The target was the putative type II restriction enzyme MjaVIP from Methanocaldococcus jannaschii.

Target sequence: MLHFGGFIMEINHISKILEKEREEYIRNKVEEYLKQGFSKDDAVNKANQSWRTYIGHRIQDVIYNLLKKFLKDSGLKVTTDKALNNRNLPEELDKVKRLIAINYGEYLFLPDADVIVYKVENNDIKIIAIISVKNSFRERRFETTYWKLKLKESPVTSHIKVFLATPDKDNEISYKCPNGKPKKMRIILEYELDGIYFLKEDFEETEKAKHFGKIVEDIIEISKKL

Starting minibinder, 82 residues: SPDLEEAKFIAKIIKDLAEELGLSDEEKLRELVKLIEWLAIMYGAEVEVEIENGKIRITIKVDGVEITIEIEDGKVRITVKE

Backbone model:
């Protein structure tokens, strides 16, 4: 059994580092945009947009490395969509790429998956889960649910779990409406996806909505049933 | 508004799939209709489908935004109204 205490400690440590990074990043970017001739308000807006892009890539790398570290002893392997887009793929990754491809008649498309968890048994590869990392839900907010629906349509991909990992710093899906009901986006995402994993404490836990610290245990449990 | 951006995303997916699939095939058309139904459910949208003499009109209404998708003679036209 993995030491879940170690995983939670690592998440907390990284979260503190990222909060410190945010302040320095925003300050430096505002200064950079002011030097380019933008107004103060434009510079701040551009810096916040730049942070959202930067933190999205940063969080993807963190999640990849944490899952790779803590899933290794369970015989589970982890890759990314970036790795699958490299030109000279090792045979194993080429198989992973083909196994997550979606069939549109004469064409095959890869879903936008950030982190992919799979296992190798008897020289066969089984895809366990994909994890989409979202920092903002202002645009393309249901893209992850679309890919879940497409994966469900084929018997070779219908077993793949689709998870969303999010800091949700702007409280777009973690907070309720003023009338006390969950937001529409939260309801749809939670209904359609196999799980939502929050990189923060302030949200209502449900069977499908959990702290990110639970994701390793959940993935291991799912993998034992495949 | 957020609902307008969602409607534009749905319309883009539908348009891209219709162009990719080539709506000359009845099986591909059924696949498109199924996907439209799932997208409507995801957005909590009202969907109305009308079929008249080789013309298909799909109306999607989401909180003050209306998307109309018209398919006629292998052409797809998408209109978005606020």
């Amino acid at each position: 059994m993995l030491h879940f205490g170690g995983f939670i400690m690592e998440i907390n440590h990284i979260s503190k580092i990222l909060e410190k990074e945010r302040e320095e990043y925003i300050r430096n970017k505002v200064e950079e945009y002011l030097k380019q001739g933008f107004s103060k308000d434009d510079a701040v807006n551009k810096a916040n947009q730049s942070w959202r892009t930067y933190i999205g890539h940063r969080i993807q790398d963190v999640i990849y490395n944490l899952l790779k570290k803590f899933l290794k002893d369970s015989g589970l392997k982890v890759t990314t969509d970036k790795a699958l887009n490299n030109r000279n793929l090792p045979e194993e990754l080429d198989k992973v790429k083909r196994l997550i491809a979606i069939n549109y008649g004469e064409y095959l498309f890869l879903p936008d998956a950030d982190v992919i968890v799979y296992k190798v048994e008897n020289n066969d590869i089984k895809i366990i889960a994909i994890i989409s990392v979202k920092n903002s839900f202002r645009e393309r907010r249901f893209e992850t649910t679309y890919w879940k629906l497409k994966l469900k349509e084929s018997p070779v991909t219908s077993h793949i779990k689709v998870f969303l990992a999010t800091p949700d710093k702007d409280n777009e899906i973690s907070y309720k409406c003023p009338n006390g009901k969950p937001k529409k986006m939260r309801i749809i995402l939670e209904y359609e996806l196999d799980g939502i994993y929050f990189l923060k404490e302030d949200f209502e836990e449900t069977e499908k909505a959990k702290h990110f610290g639970k994701i390793v245990e959940d993935i291991i449990e799912i993998s034992k049933k495949l | 508004s957020p609902d307008l951006e969602e409607a534009k995303f749905i319309a883009k997916i539908i348009k891209d799939l219709a162009e990719e699939l080539g709506l000359s095939d009845e099986e591909k058309l059924r696949e498109l209709v199924k996907l439209i139904e799932w997208l409507a459910i995801m957005y909590g949208a009202e969907v109305e489908v009308e079929i008249e003499n080789g013309k298909i009109r799909i109306t999607i209404k989401v909180d003050g935004v209306e998307i109309t998708i018209e398919i006629e003679d292998g052409k797809v036209r998408i209109t978005v109204k606020e």

All structures and binding effects here were computed, and none was measured in an experiment.

The first trial made two swaps in the binder's strands, T59V and T68Y. What they did to predicted binding was essentially nothing. The starting design had no well-defined position on the target, and neither did this variant, so there were no contacts to compare. The start remained the working design, meaning the best one so far.

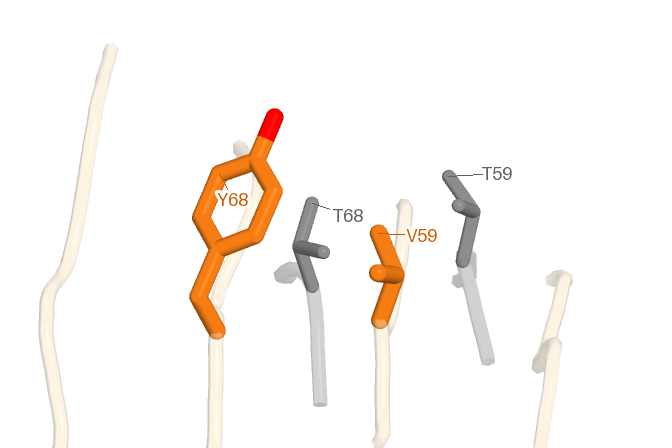
Binder swaps T59V and T68Y, with old side chains in gray and new ones in orange; target residues, blue in the close-ups, are too distant to appear here. These views use one predicted model apiece and draw its polar contacts as dashes; the description keeps to bonds found in a majority of the models.

Trial two was K34Q, in the binder's second helix, and computed binding stayed just as poor. Trading a positive lysine for a neutral glutamine still left the binder without a reliable placement, and the swap was dropped.

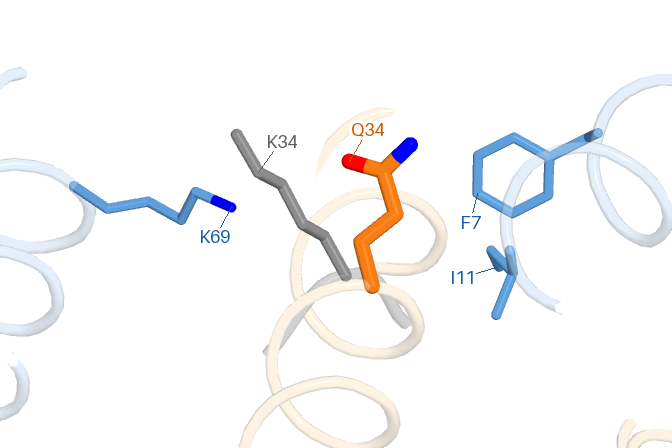
K34Q with target F7, I11 and K69, the old binder overlaid on the new pose.

Trial three paired the loop swap G64N with T68Y. In the modelled complex, this variant bound as poorly as the working design. Again no trustworthy interface emerged, and neither swap was kept.

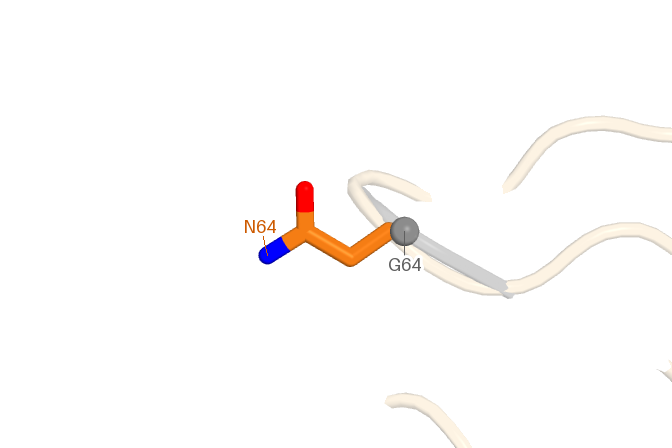
G64N, the old binder overlaid on the new pose, with no target residue nearby.

Trial four was D63W, in a binder loop. Predicted affinity was greatly improved, and this became the working design. The binder now had a definite pose, with its two helices against the target. Yet W63 itself made no lasting contact there, so its contacts did not explain the gain. Perhaps replacing the aspartate acted indirectly, through the binder's own fold.

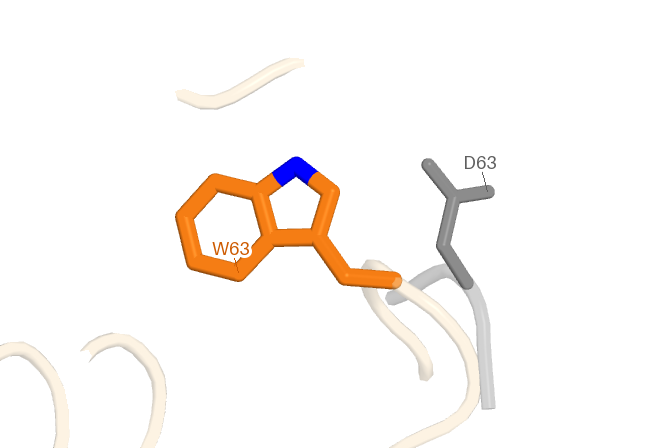
D63W, the old binder overlaid on the new pose, with no target residue in range.

Trial five combined D16Y, K34A and G44S. The variant looked like a far worse binder than the working design in the predictions, and it was discarded. Beforehand, binder D16 had sat near the similarly charged target E24, and binder G44 had just grazed target N65. Binder K34 had formed a salt bridge with target E10 and rested against target H13. Afterwards, the binder could no longer be placed with confidence. Losing the lysine's contacts was a plausible cause, but the three swaps were not separated.

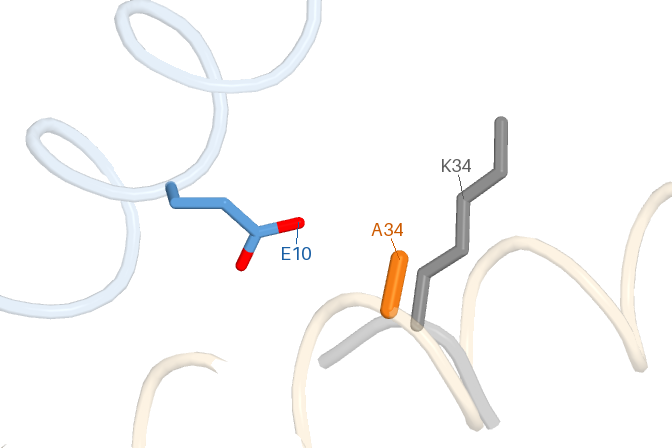
K34A with target E10, the old binder overlaid on the new pose.

Trial six put K12R in the first helix and R30M, E37T and M42Y in the second. Their effect on predicted binding was to reduce it, and the pose changed too. Binder M42 had nestled among target I14, I17, L18 and V62, a hydrophobic patch well suited to a flexible, nonpolar side chain. Y42 lay instead against target R52, I55, I59, P167 and K169.

Binder position 12 left target E24 for a salt bridge with E201, while binder M30 and T37 picked up packing that their predecessors had lacked. The bulky tyrosine may have fitted the original patch badly, although any of the swaps could have driven the move. None was kept.

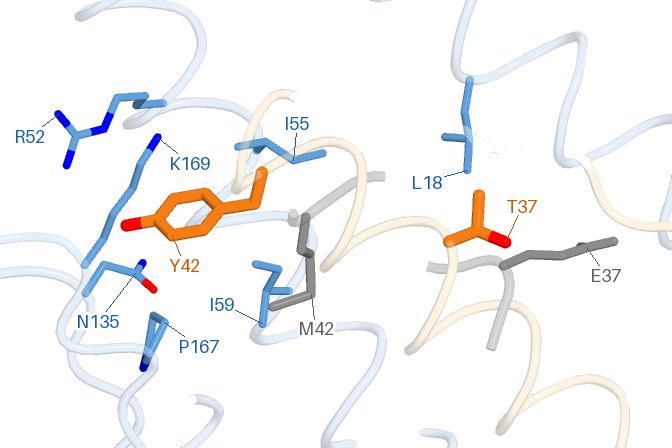
M42Y and E37T with target residues including L18, R52, I55, I59, P167 and K169, the old binder overlaid on the new pose.

Trial seven brought together T59V, W63G, G64N and T68Y. The computation gave tighter binding, and all four entered the working design. None of these positions held on to the target before or after. Elsewhere, binder E31 exchanged a salt bridge with target K16 for a hydrogen bond to target H13, which hardly accounted for the gain.

Notice that the tryptophan was dispensable here, suggesting that losing D63 had been what mattered earlier. The other three swaps had also done nothing for the starting design, so either context mattered or W63G supplied the improvement.

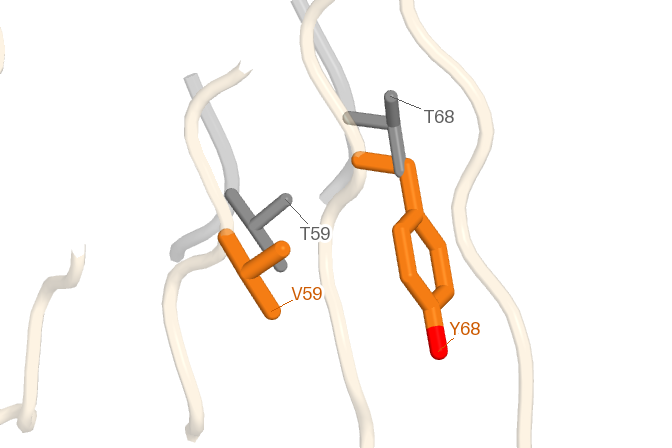
T59V and T68Y, with no target residue close enough to show.

Trial eight made one swap in each helix, F9R and L39W. In the modelled complex, the variant bound far less favorably than the working design, and it was set aside. Binder F9 had lain against target E21, E24 and Y25, whereas the arginine only brushed E24 and Y54. Binder W39 kept the leucine's contact with target I17 and added a hydrogen bond to target E21. Meanwhile, binder K12 lost its packing against target E24, and binder I13 against target K20.

You might have expected arginine to suit those glutamates. One reading was that this surface favored a flat ring lying across its side chains, though crowding by the tryptophan could also have contributed.

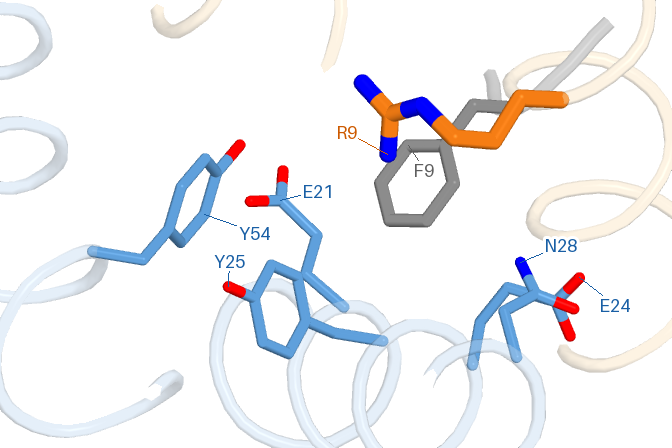
F9R with target E21, E24, Y25, N28 and Y54.

Trial nine placed K34Q, M42T and Y43R in the second helix. Predicted affinity was about unaltered, so the working design stood. Binder Q34 leaned on target H13, as the lysine had. Binder T42 lost the methionine's reach to target I14, I17 and L18, but kept the backbone hydrogen bonds with R58 and N65, added a hydrogen bond to R58, and packed against V62 and L66.

Binder R43 replaced the tyrosine's hydrogen bond to target E21 with a salt bridge, while bringing a positive charge close to target R58. Gains and losses may have cancelled.

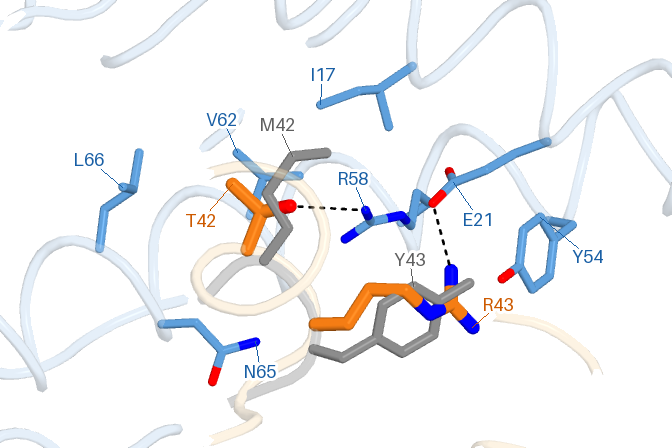
M42T and Y43R with target I17, E21, Y54, R58, V62, N65 and L66.

Trial ten introduced E5K and E6K in the first helix and D73N in a loop. By prediction, this looked like a slightly better binder, and all three swaps were carried forward. None of the positions engaged the target steadily in either version. Binder W38 gained target L2 and let go of F7 and M9, while binder F9 lost target Y25. The binder's net charge became more positive, which might have helped, but the contacts offered no clear explanation.

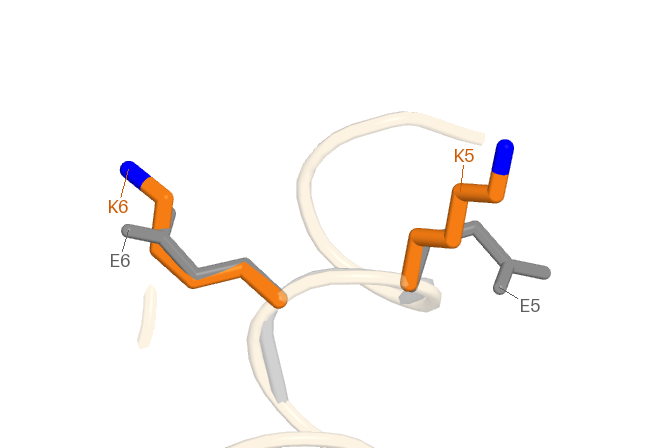
E5K and E6K, with no target residue in the vicinity.

Trial eleven tried K34Q with the reversal N73D. What this did to computed binding was next to nothing, and neither swap was retained. Binder Q34 hydrogen-bonded to target H13 where the lysine had packed against it, apparently a fair exchange. Binder position 73 stayed out of the interface.

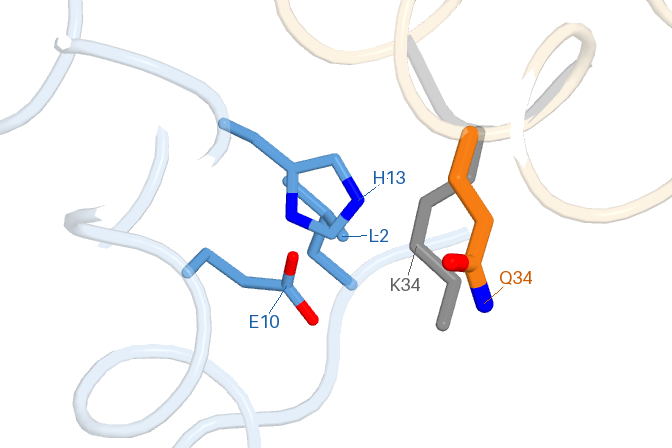
K34Q with target L2, E10 and H13.

Trial twelve changed a binder loop and its flanking strands with E72T, N73D and K75T. Computed binding was about the same, and the working design was unchanged. These positions had no persistent target contacts before or after. The aspartate had now returned to position 73 twice without evident cost, hinting that trial ten's small gain did not depend on the asparagine.

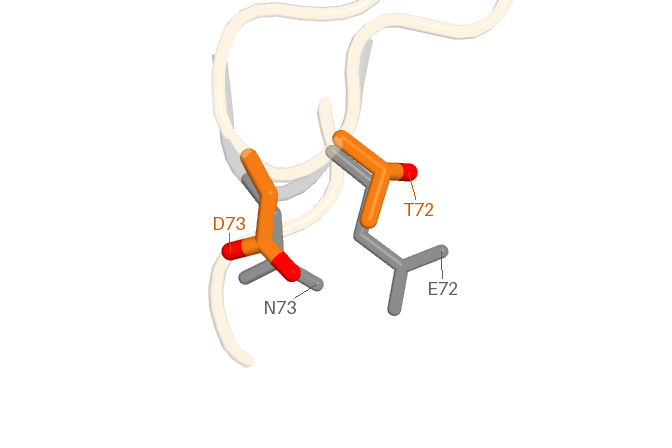
E72T and N73D, with no target residue near enough to draw.

Trial thirteen combined E37I, in the second helix, with G44S, in the loop after it. In the modelled complex, the variant bound less favorably than the working design, and it was dropped. Binder E37 had rested against target L2, whereas the isoleucine met F4, F7 and M9. Binder S44 pressed more fully on target N65 than the glycine had.

But binder W38 lost target F4, and binder I41 lost target L66, so the new packing may have come at the neighbors' expense. G44S had now appeared in two losing variants, though never alone.

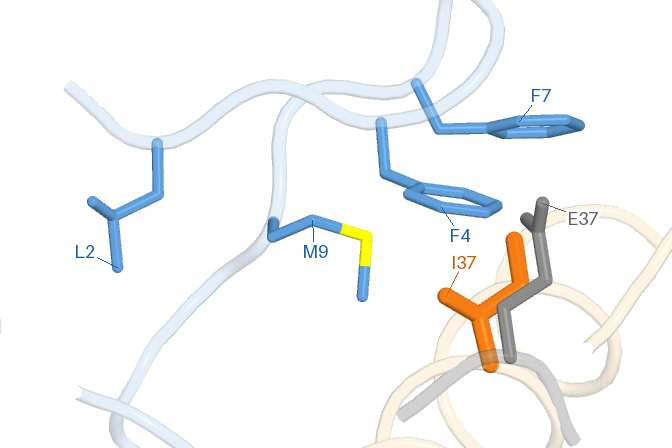
E37I with target L2, F4, F7 and M9.

Trial fourteen was a single swap in the first helix, L17D. Predicted affinity was severely compromised, and the leucine stayed. Binder L17 had packed against target K16 and K20. The aspartate still touched K20 and even formed a salt bridge with it, but no longer reached K16. Binder E20 lost its own salt bridge to target K16, and binder I13 lost contact with target E21.

New salt bridges from binder E31 and K34 did not rescue the variant. A lysine has a long hydrocarbon stem beneath its charge, and the likely lesson was that covering those stems mattered more here than adding an opposite charge.

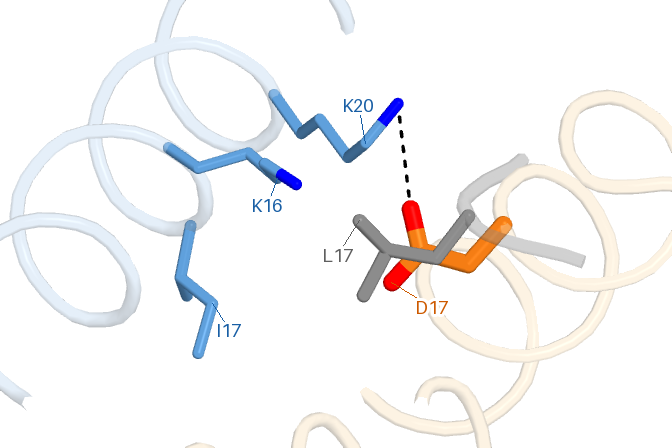
L17D with target K16, I17 and K20.

The best design overall was the one from trial ten, which differed from the start by E5K, E6K, T59V, D63G, G64N, T68Y and D73N. It had a confidently modelled interface and was predicted to bind far better than the start, although none of the changed residues made steady contact with the target.

Final sequence: SPDLKKAKFIAKIIKDLAEELGLSDEEKLRELVKLIEWLAIMYGAEVEVEIENGKIRIVIKVGNVEIYIEIENGKVRITVKE

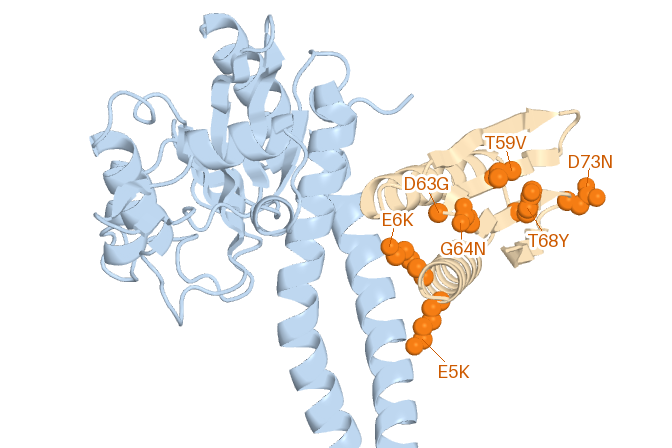
The whole final complex, with the target in pale blue, the binder in pale orange and the side chains that differ from the start as orange spheres.

So what did this target want? The predictions favored two binder helices laying nonpolar side chains along a largely helical site. On the first, an aromatic F9 and aliphatic I13 and L17 covered target K16, K20, E21 and E24. Beside them, binder K12 paired with target E24, and binder E20 with the two target lysines.

On the second helix, the large W38 and its neighbor I41 covered the region around target L2, L66 and F70, and binder L35 and L39 met target I17. Binder M42 filled the patch around target I14, L18 and V62, while binder Y43 hydrogen-bonded to target E21, although threonine and arginine were tolerated together at these positions. Facing target H13, binder E31 supplied a hydrogen bond, and position 34 accepted lysine or glutamine.

The predictions most clearly disfavored a short, charged aspartate at binder position 17. With less certainty, because the swaps came in groups, they argued against arginine at 9, alanine at 34, isoleucine at 37, bulky aromatics at 39 or 42, and serine at 44. Away from the interface, they favored replacing the aspartate at binder position 63.